# Tuning a minibinder against proteasome assembly chaperone 3

The target is proteasome assembly chaperone 3 from Euthyneura.

Target sequence: MAAPSDSSSRRSIVPYKQAADEVLGHHTEVVVNKFEDHLFVIVTQYMKIGTVVEVRRELISDEVQGDIPEFSTKVLLGKDEPITHVVAKKIVTEINPPIPVILTLALKDTSLETAEAVIRLIKLCL

Starting binder: GLSDEEIREMLKEFDVNPELAEKIMKSPKLKEKVAQLPDILESGDIEAIAEWLQEFFQLLKEINQ

A model of the two together, with the target as the first chain:
């Protein structure tokens, strides 16, 4: 029996994908790199390391509504500010990935319009 | 490379969380990776930034496990 498993297990590493746009006057670049167990997303409007946030999906049991998806955020590097968590949750909730996200955020503008534009750019790179 | 004091100043300049900064300072591999970052950011090369982040995250996972 010579049914080798060579057809099966090797996965090419997906190269990164990149998109850019001008959002409210700020050059905005997004890079997405998808791995088997996590998603890397880089969002930047300037040349500084922003904040690196780990975002994970959790299911929260609610006695009335049943399981409700919720995203938790943890700052791995950078300043831990409330607005960072809000923006990260907004972005990842809209993308709704099945795996955890490592998200870097270097934004000059944290408006809803910017978050929506960033989400669109990320979706182009998925 | 850079001295520990120089790396500490970089971590402050880049707003790195103090607890993570101390973890980085205790790891020669993480310190080396961080020392590369100013050049990578100044290049304006988003591909280089992405590669740096992937490698940094991999090192961080290895150290935490």
């Amino acid at each position: 029996m010579a049914a080798p498993s060579d057809s099966s297990s090797r996965r090419s590493i997906v190269p990164y994908k990149q998109a850019a746009d001008e959002v409210l006057g700020h050059h905005t670049e997004v890079v997405v790199n998808k791995f088997e167990d996590h998603l890397f997303v880089i969002v930047t409007q300037y040349m500084k390391i922003g904040t690196v946030v780990e975002v994970r999906r959790e299911l929260i049991s609610d006695e009335v509504q049943g399981d409700i998806p919720e995203f938790s955020t943890k700052v791995l590097l950078g300043k831990d500010e409330p607005i960072t968590h809000v923006v990260a949750k907004k972005i990842v909730t809209e993308i709704n990935p099945p795996i955890p996200v490592i998200l870097t955020l270097a934004l000059k503008d944290t408006s809803l319009e910017t978050a929506e534009a960033v989400i669109r750019l990320i979706k182009l790179c998925l | 490379g850079l001295s520990d004091e120089e790396i500490r100043e970089m971590l402050k300049e880049f707003d790195v969380n103090p607890e993570l900064a101390e973890k980085i300072m205790k790891s020669p591999k993480l310190k080396e990776k961080v020392a590369q970052l100013p050049d990578i950011l100044e290049s304006g090369d988003i591909e280089a930034i992405a590669e740096w982040l992937q490698e940094f995250f991999q090192l961080l996972k290895e150290i935490n496990q």

All structures and binding outcomes here are computed predictions, with no affinity measurement behind them.

## The loop after helix 1 and the far end of helix 4

Step 1 tries N17→H + F56→Y, and predicted affinity decreases. The binder's loop residue N17 only grazes target L77, while F56, in helix 4, has no regular partner on the target. The variant cannot be placed reliably, and such sparse starting contacts don't explain why.

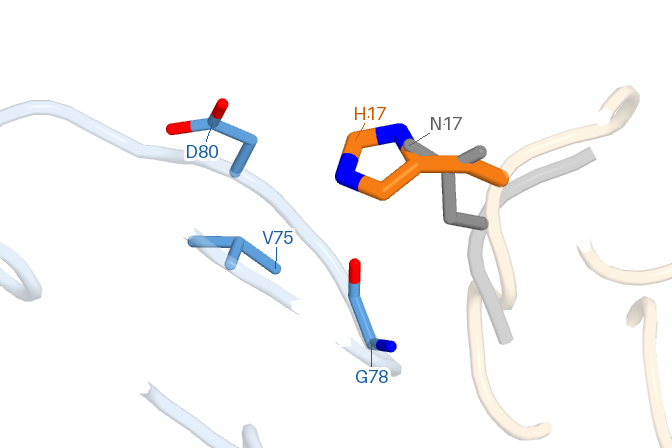
N17→H, laid onto the earlier pose near target V75, G78 and D80, with the old side chain gray, the new one orange and target residues blue. Throughout, dashed lines are the polar contacts of just the one model drawn; the text counts only contacts that most of the models share.

Step 2, F14→N + F57→S, also lowers predicted affinity, leaving the binding mode uncertain. Binder F57 rests against target H38, F40 and I102, a largely hydrophobic patch that a small, polar serine would cover poorly. F14 has no lasting target contact, but it may support helix 1, so either change could be responsible.

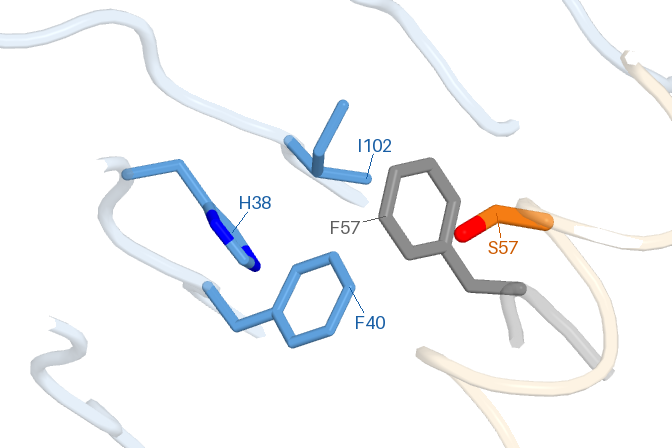
F57→S beside target H38, F40 and I102.

With N17→Q + E47→A in step 3, predicted affinity is essentially unchanged. The longer Q17 lies against target L76, while A47 gives up the glutamate's hydrogen bond and packing with target Y16. These effects may cancel, or both may be minor. Neither change is kept.

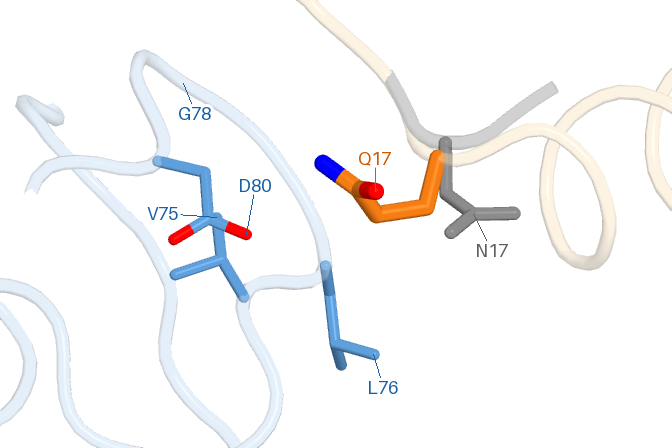
N17→Q near target V75, L76, G78 and D80, with the old binder laid onto the new pose.

Step 4 combines A50→M + F57→Y, and predicted affinity holds about level. In helix 4, A50 hardly reaches target V31 and I42, whereas methionine meets both, along with target Y16. Y57 keeps target H38 and I102 and hydrogen-bonds to target E54, but loses target F40. Binder Q54 also loses its hydrogen bond to target N33. This looks like a trade, and the starting sequence remains the working design.

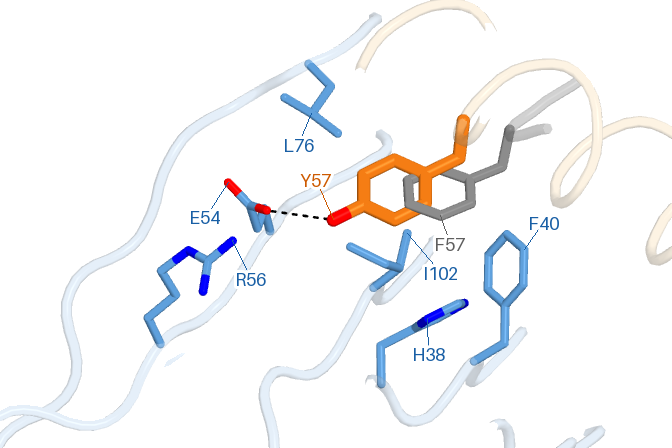
F57→Y among target H38, F40, E54, R56, L76 and I102.

## Around target M47 and the hydrophobic strands

Predicted affinity decreases in step 5, with G44→M + F56→Y, and no dependable pose emerges. Binder G44 sits in the loop before helix 4, just brushing target M47. Glycine allows backbone angles that methionine disfavors, so this turn may need it. However, F56→Y has now appeared in two weaker variants and is equally suspect.

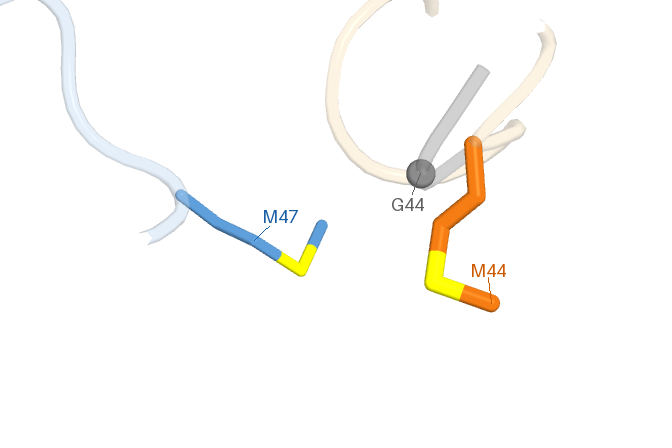
G44→M, laid onto the earlier pose beside target M47.

Step 6 makes L20→V + L53→I, and predicted affinity falls. Binder L20, in helix 2, contacts target L76, and binder L53, in helix 4, lies over target I42 and T104. The variant's placement is uncertain. Both replacements remain hydrophobic, but they branch close to the backbone, which changes their reach and suits a helix less well.

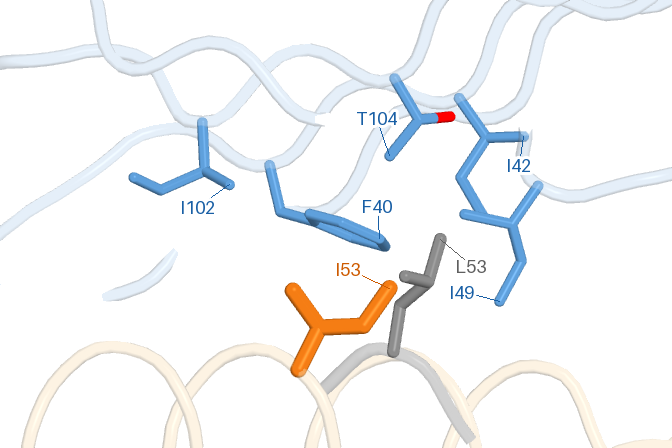
L53→I near target F40, I42, I49, I102 and T104.

In step 7, I49→M increases predicted affinity. The binder's isoleucine, in helix 4, has no consistent target contact, but methionine settles against the target loop of M47, K48 and I49. Its longer, flexible side chain probably spans a gap that isoleucine cannot. This change stands alone, so it earns the credit, and it enters the working design.

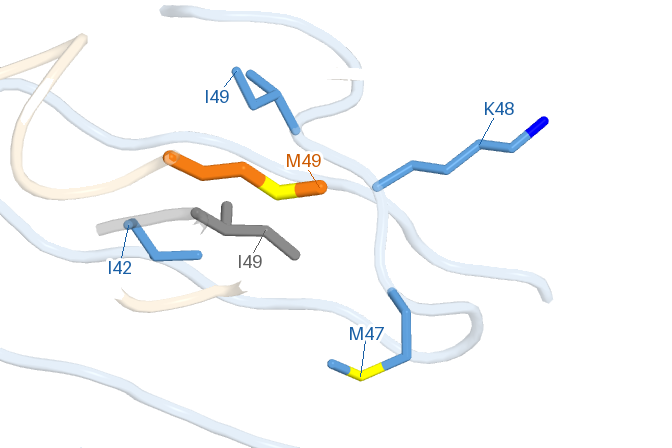
I49→M beside target I42, M47, K48 and I49.

## The L76–G78 edge and the face of helix 4

Step 8 tries V16→T + A50→S, which decreases predicted affinity and yields no trustworthy pose. Binder V16 leans on target L77, and A50 is just within reach of target N33 and I42. Each change puts a hydroxyl near hydrophobic surface, where shedding water may go uncompensated. The pair doesn't reveal which matters more.

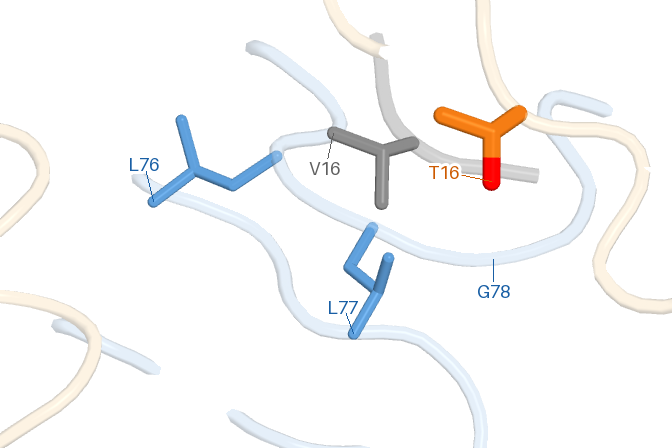
V16→T near target L76, L77 and G78.

With D15→N + I46→L in step 9, predicted affinity rises. N15 preserves the backbone hydrogen bond to target G78, though it loses contact with target K79 here. At the start of helix 4, I46 touches target V31 and I42, while L46 keeps V31 and trades I42 for E29, T44 and M47. Leucine's shape plausibly fits better, but removing the aspartate's charge could also help. Both changes are carried forward.

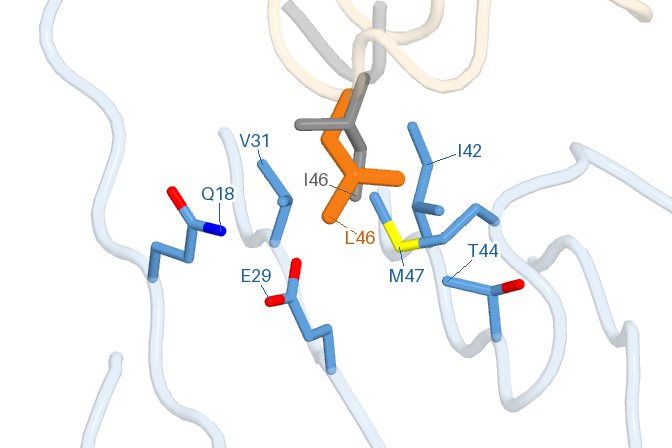
I46→L among target Q18, E29, V31, I42, T44 and M47.

Step 10, N17→Y + G44→I, brings a large decrease in predicted affinity. In the current working design, N17 hydrogen-bonds to the backbone of target V75, pairs backbone to backbone with target L76, and nestles against that leucine. Tyrosine may disrupt this close fit, while isoleucine could strain the G44 turn beside target M47. The variant has no reliable pose to test either idea.

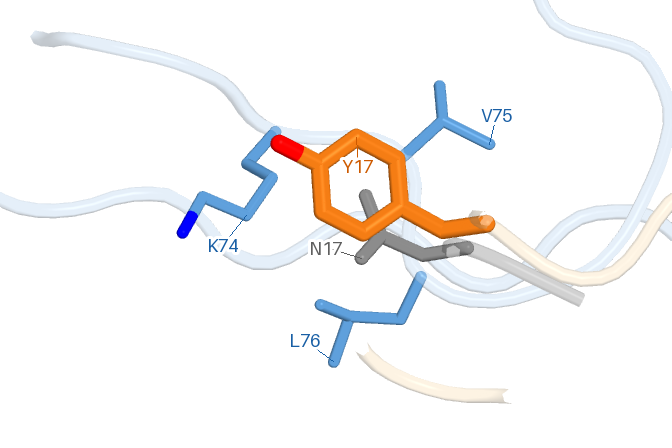
N17→Y beside target K74, V75 and L76.

Predicted affinity drops sharply in step 11, from L20→W alone. Leucine sits against target L76, and with tryptophan the complex can no longer be modelled with confidence. The large, rigid ring probably crowds either the interface or the binder's own helices. Together with the earlier valine variant, this suggests a narrow shape preference.

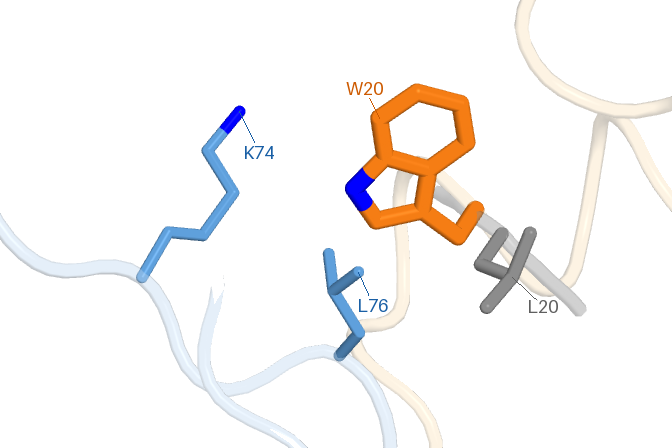
L20→W near target K74 and L76.

Step 12 pairs F14→Y + A50→M, and predicted affinity increases substantially. Y14 keeps the backbone hydrogen bond to target G78 and adds contact with target L77. Where alanine only skims the surface, M50 spreads across target V31, V32, N33, F40 and I42. Binder L53 also picks up target T104, and binder Q54 picks up target F40.

Filling the space over these strands is a plausible source of the gain. Yet A50→M brought no net benefit in step 4, with a different partner and background, so it cannot take sole credit. Both changes join the working design.

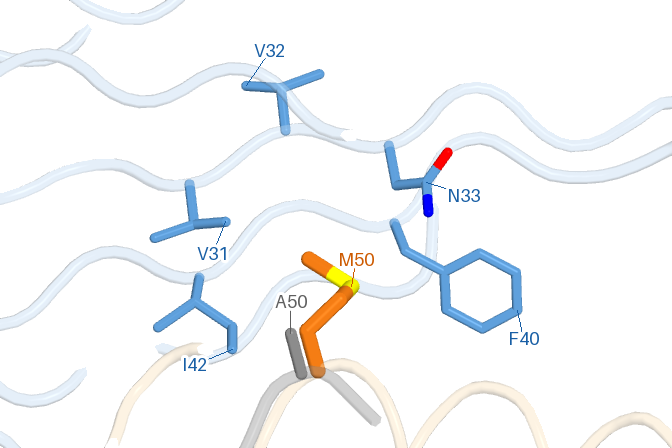
A50→M against target V31, V32, N33, F40 and I42.

## The K48 loop and the interface rim

In step 13, L41→N + K61→R gives a large increase in predicted affinity. In helix 3, L41 offers only hydrophobic contact with target I49. Asparagine instead hydrogen-bonds to that residue's backbone and lies against target K48, which also forms a new salt bridge with binder E42. R61 retains the salt bridge to target D37, while binder L46 loses target T44.

The new polar contacts suggest that this loop rewards a partner for its exposed backbone, although arginine may contribute too. Both changes are kept.

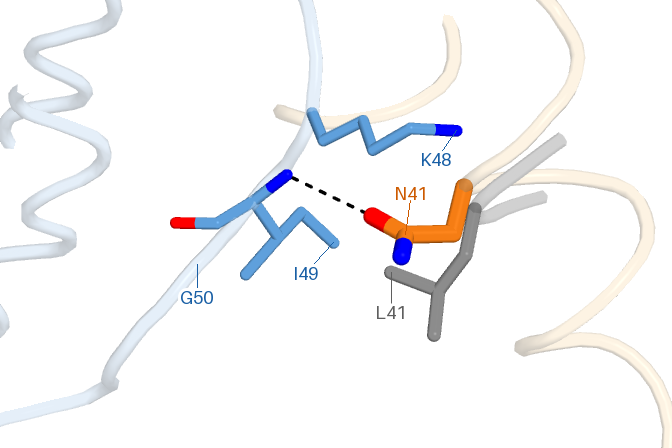
L41→N beside target K48, I49 and G50.

Step 14 tries V16→I + E47→W, and predicted affinity goes down. I16 still touches target L77, W47 still touches target Y16, and binder M50 gains contact with that tyrosine too. The contacts don't explain the loss. Removing a charge from the rim of helix 4 is one possible cause.

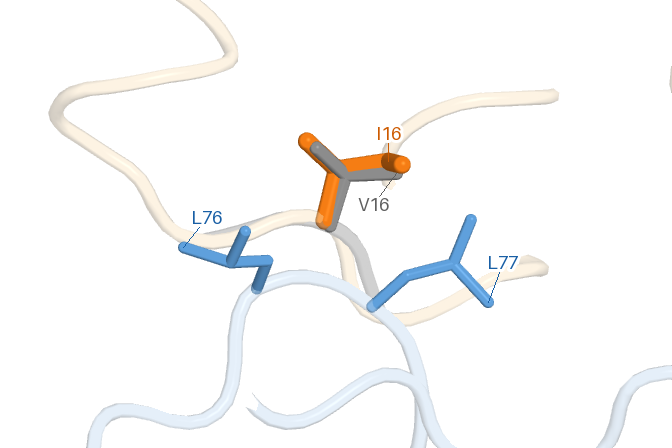
V16→I near target L76 and L77.

With M49→E in step 15, predicted affinity decreases steeply. Glutamate stays against target K48 and I49 and even hydrogen-bonds to the I49 backbone, but it loses target M47. Binder L53 gains target V52, while other contacts disappear: binder Y14 with target L77, L20 with target L76, and N41 with target K48. A charge in this partly hydrophobic spot probably costs more than the hydrogen bond repays, and may shift the whole binder.

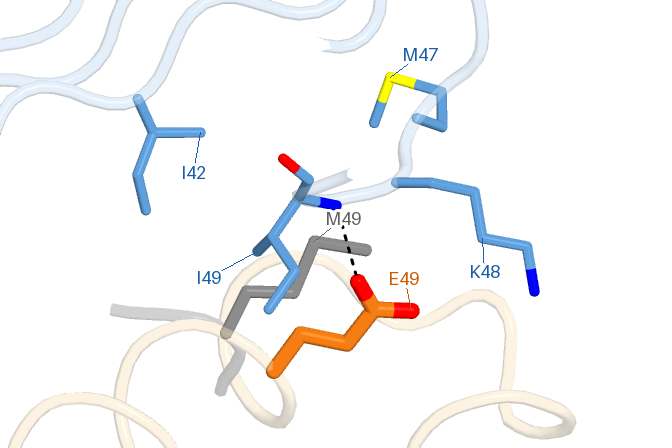
M49→E beside target I42, M47, K48 and I49.

Step 16, E51→D, leaves predicted affinity about where it was. Binder E51, in helix 4, has no persistent target partner, and aspartate makes only a glancing contact with target R11. Keeping the same charge at a peripheral position seems to matter little, and E51 stays.

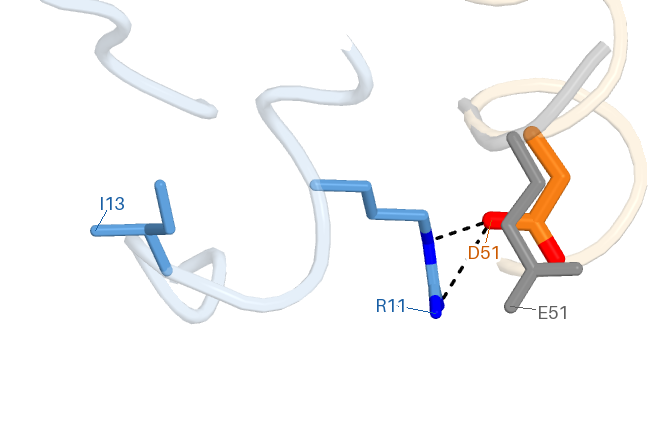
E51→D near target R11 and I13.

Predicted affinity shows no clear change in step 17, with V16→W. Tryptophan contacts target L77, as valine does. Binder L37 gains that leucine too and binder R61 adds a salt bridge to target E36, but binder N17 loses its hydrogen bond to the target V75 backbone. There seems to be room for bulk here without a net benefit, so V16 stays.

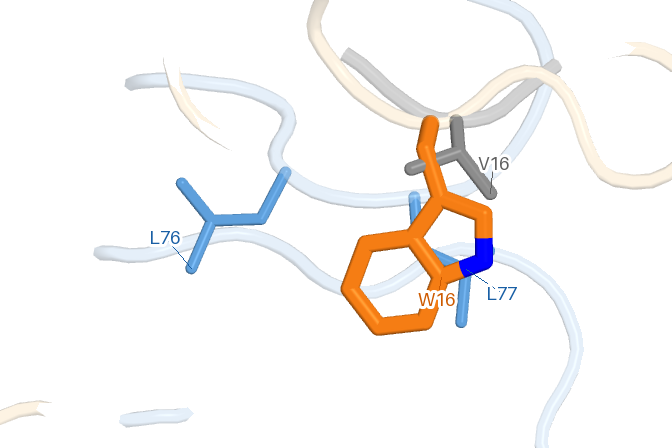
V16→W beside target L76 and L77.

## What this target wants from a binder

The best design is the working design from step 13, carrying F14→Y + D15→N + L41→N + I46→L + I49→M + A50→M + K61→R. Its predicted affinity is far higher than the starting binder's, and its interface is modelled with confidence.

Final binder: GLSDEEIREMLKEYNVNPELAEKIMKSPKLKEKVAQLPDINESGDLEAMMEWLQEFFQLLREINQ

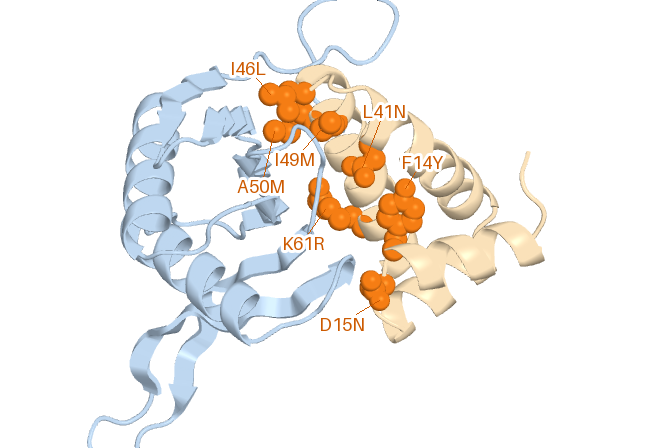
The final complex, with the target pale blue, the binder pale orange and side chains that differ from the start shown as orange spheres.

The predictions favor a hydrophobic face on helix 4 with enough reach to cover the target's strands. Binder L46 meets target E29, V31 and M47, and M50 covers target V31 through N33, F40 and I42. Binder L53 and F57 share target F40 and I102. The best-isolated preference is for a flexible, nonpolar methionine at binder position 49, against the target's M47–I49 loop.

Along the target's V75–G78 edge, the models favor backbone hydrogen bonds from binder Y14, N15 and N17, supported by a hydrophobic residue at 16 and leucine at 20. Polar residues suit the rim: binder N41 bonds to the target I49 backbone, and binder E19, E42 and R61 form salt bridges with target K74, K48 and D37, respectively.

The clearest things to avoid, by these predictions, are tryptophan at binder position 20 and glutamate at 49. Evidence from paired changes is weaker, but it argues for caution with replacing G44, putting rings at 17, or introducing small polar residues at 14, 16, 50 and 57. The same goes for valine at 20, isoleucine at 53, tyrosine at 56 and tryptophan at 47.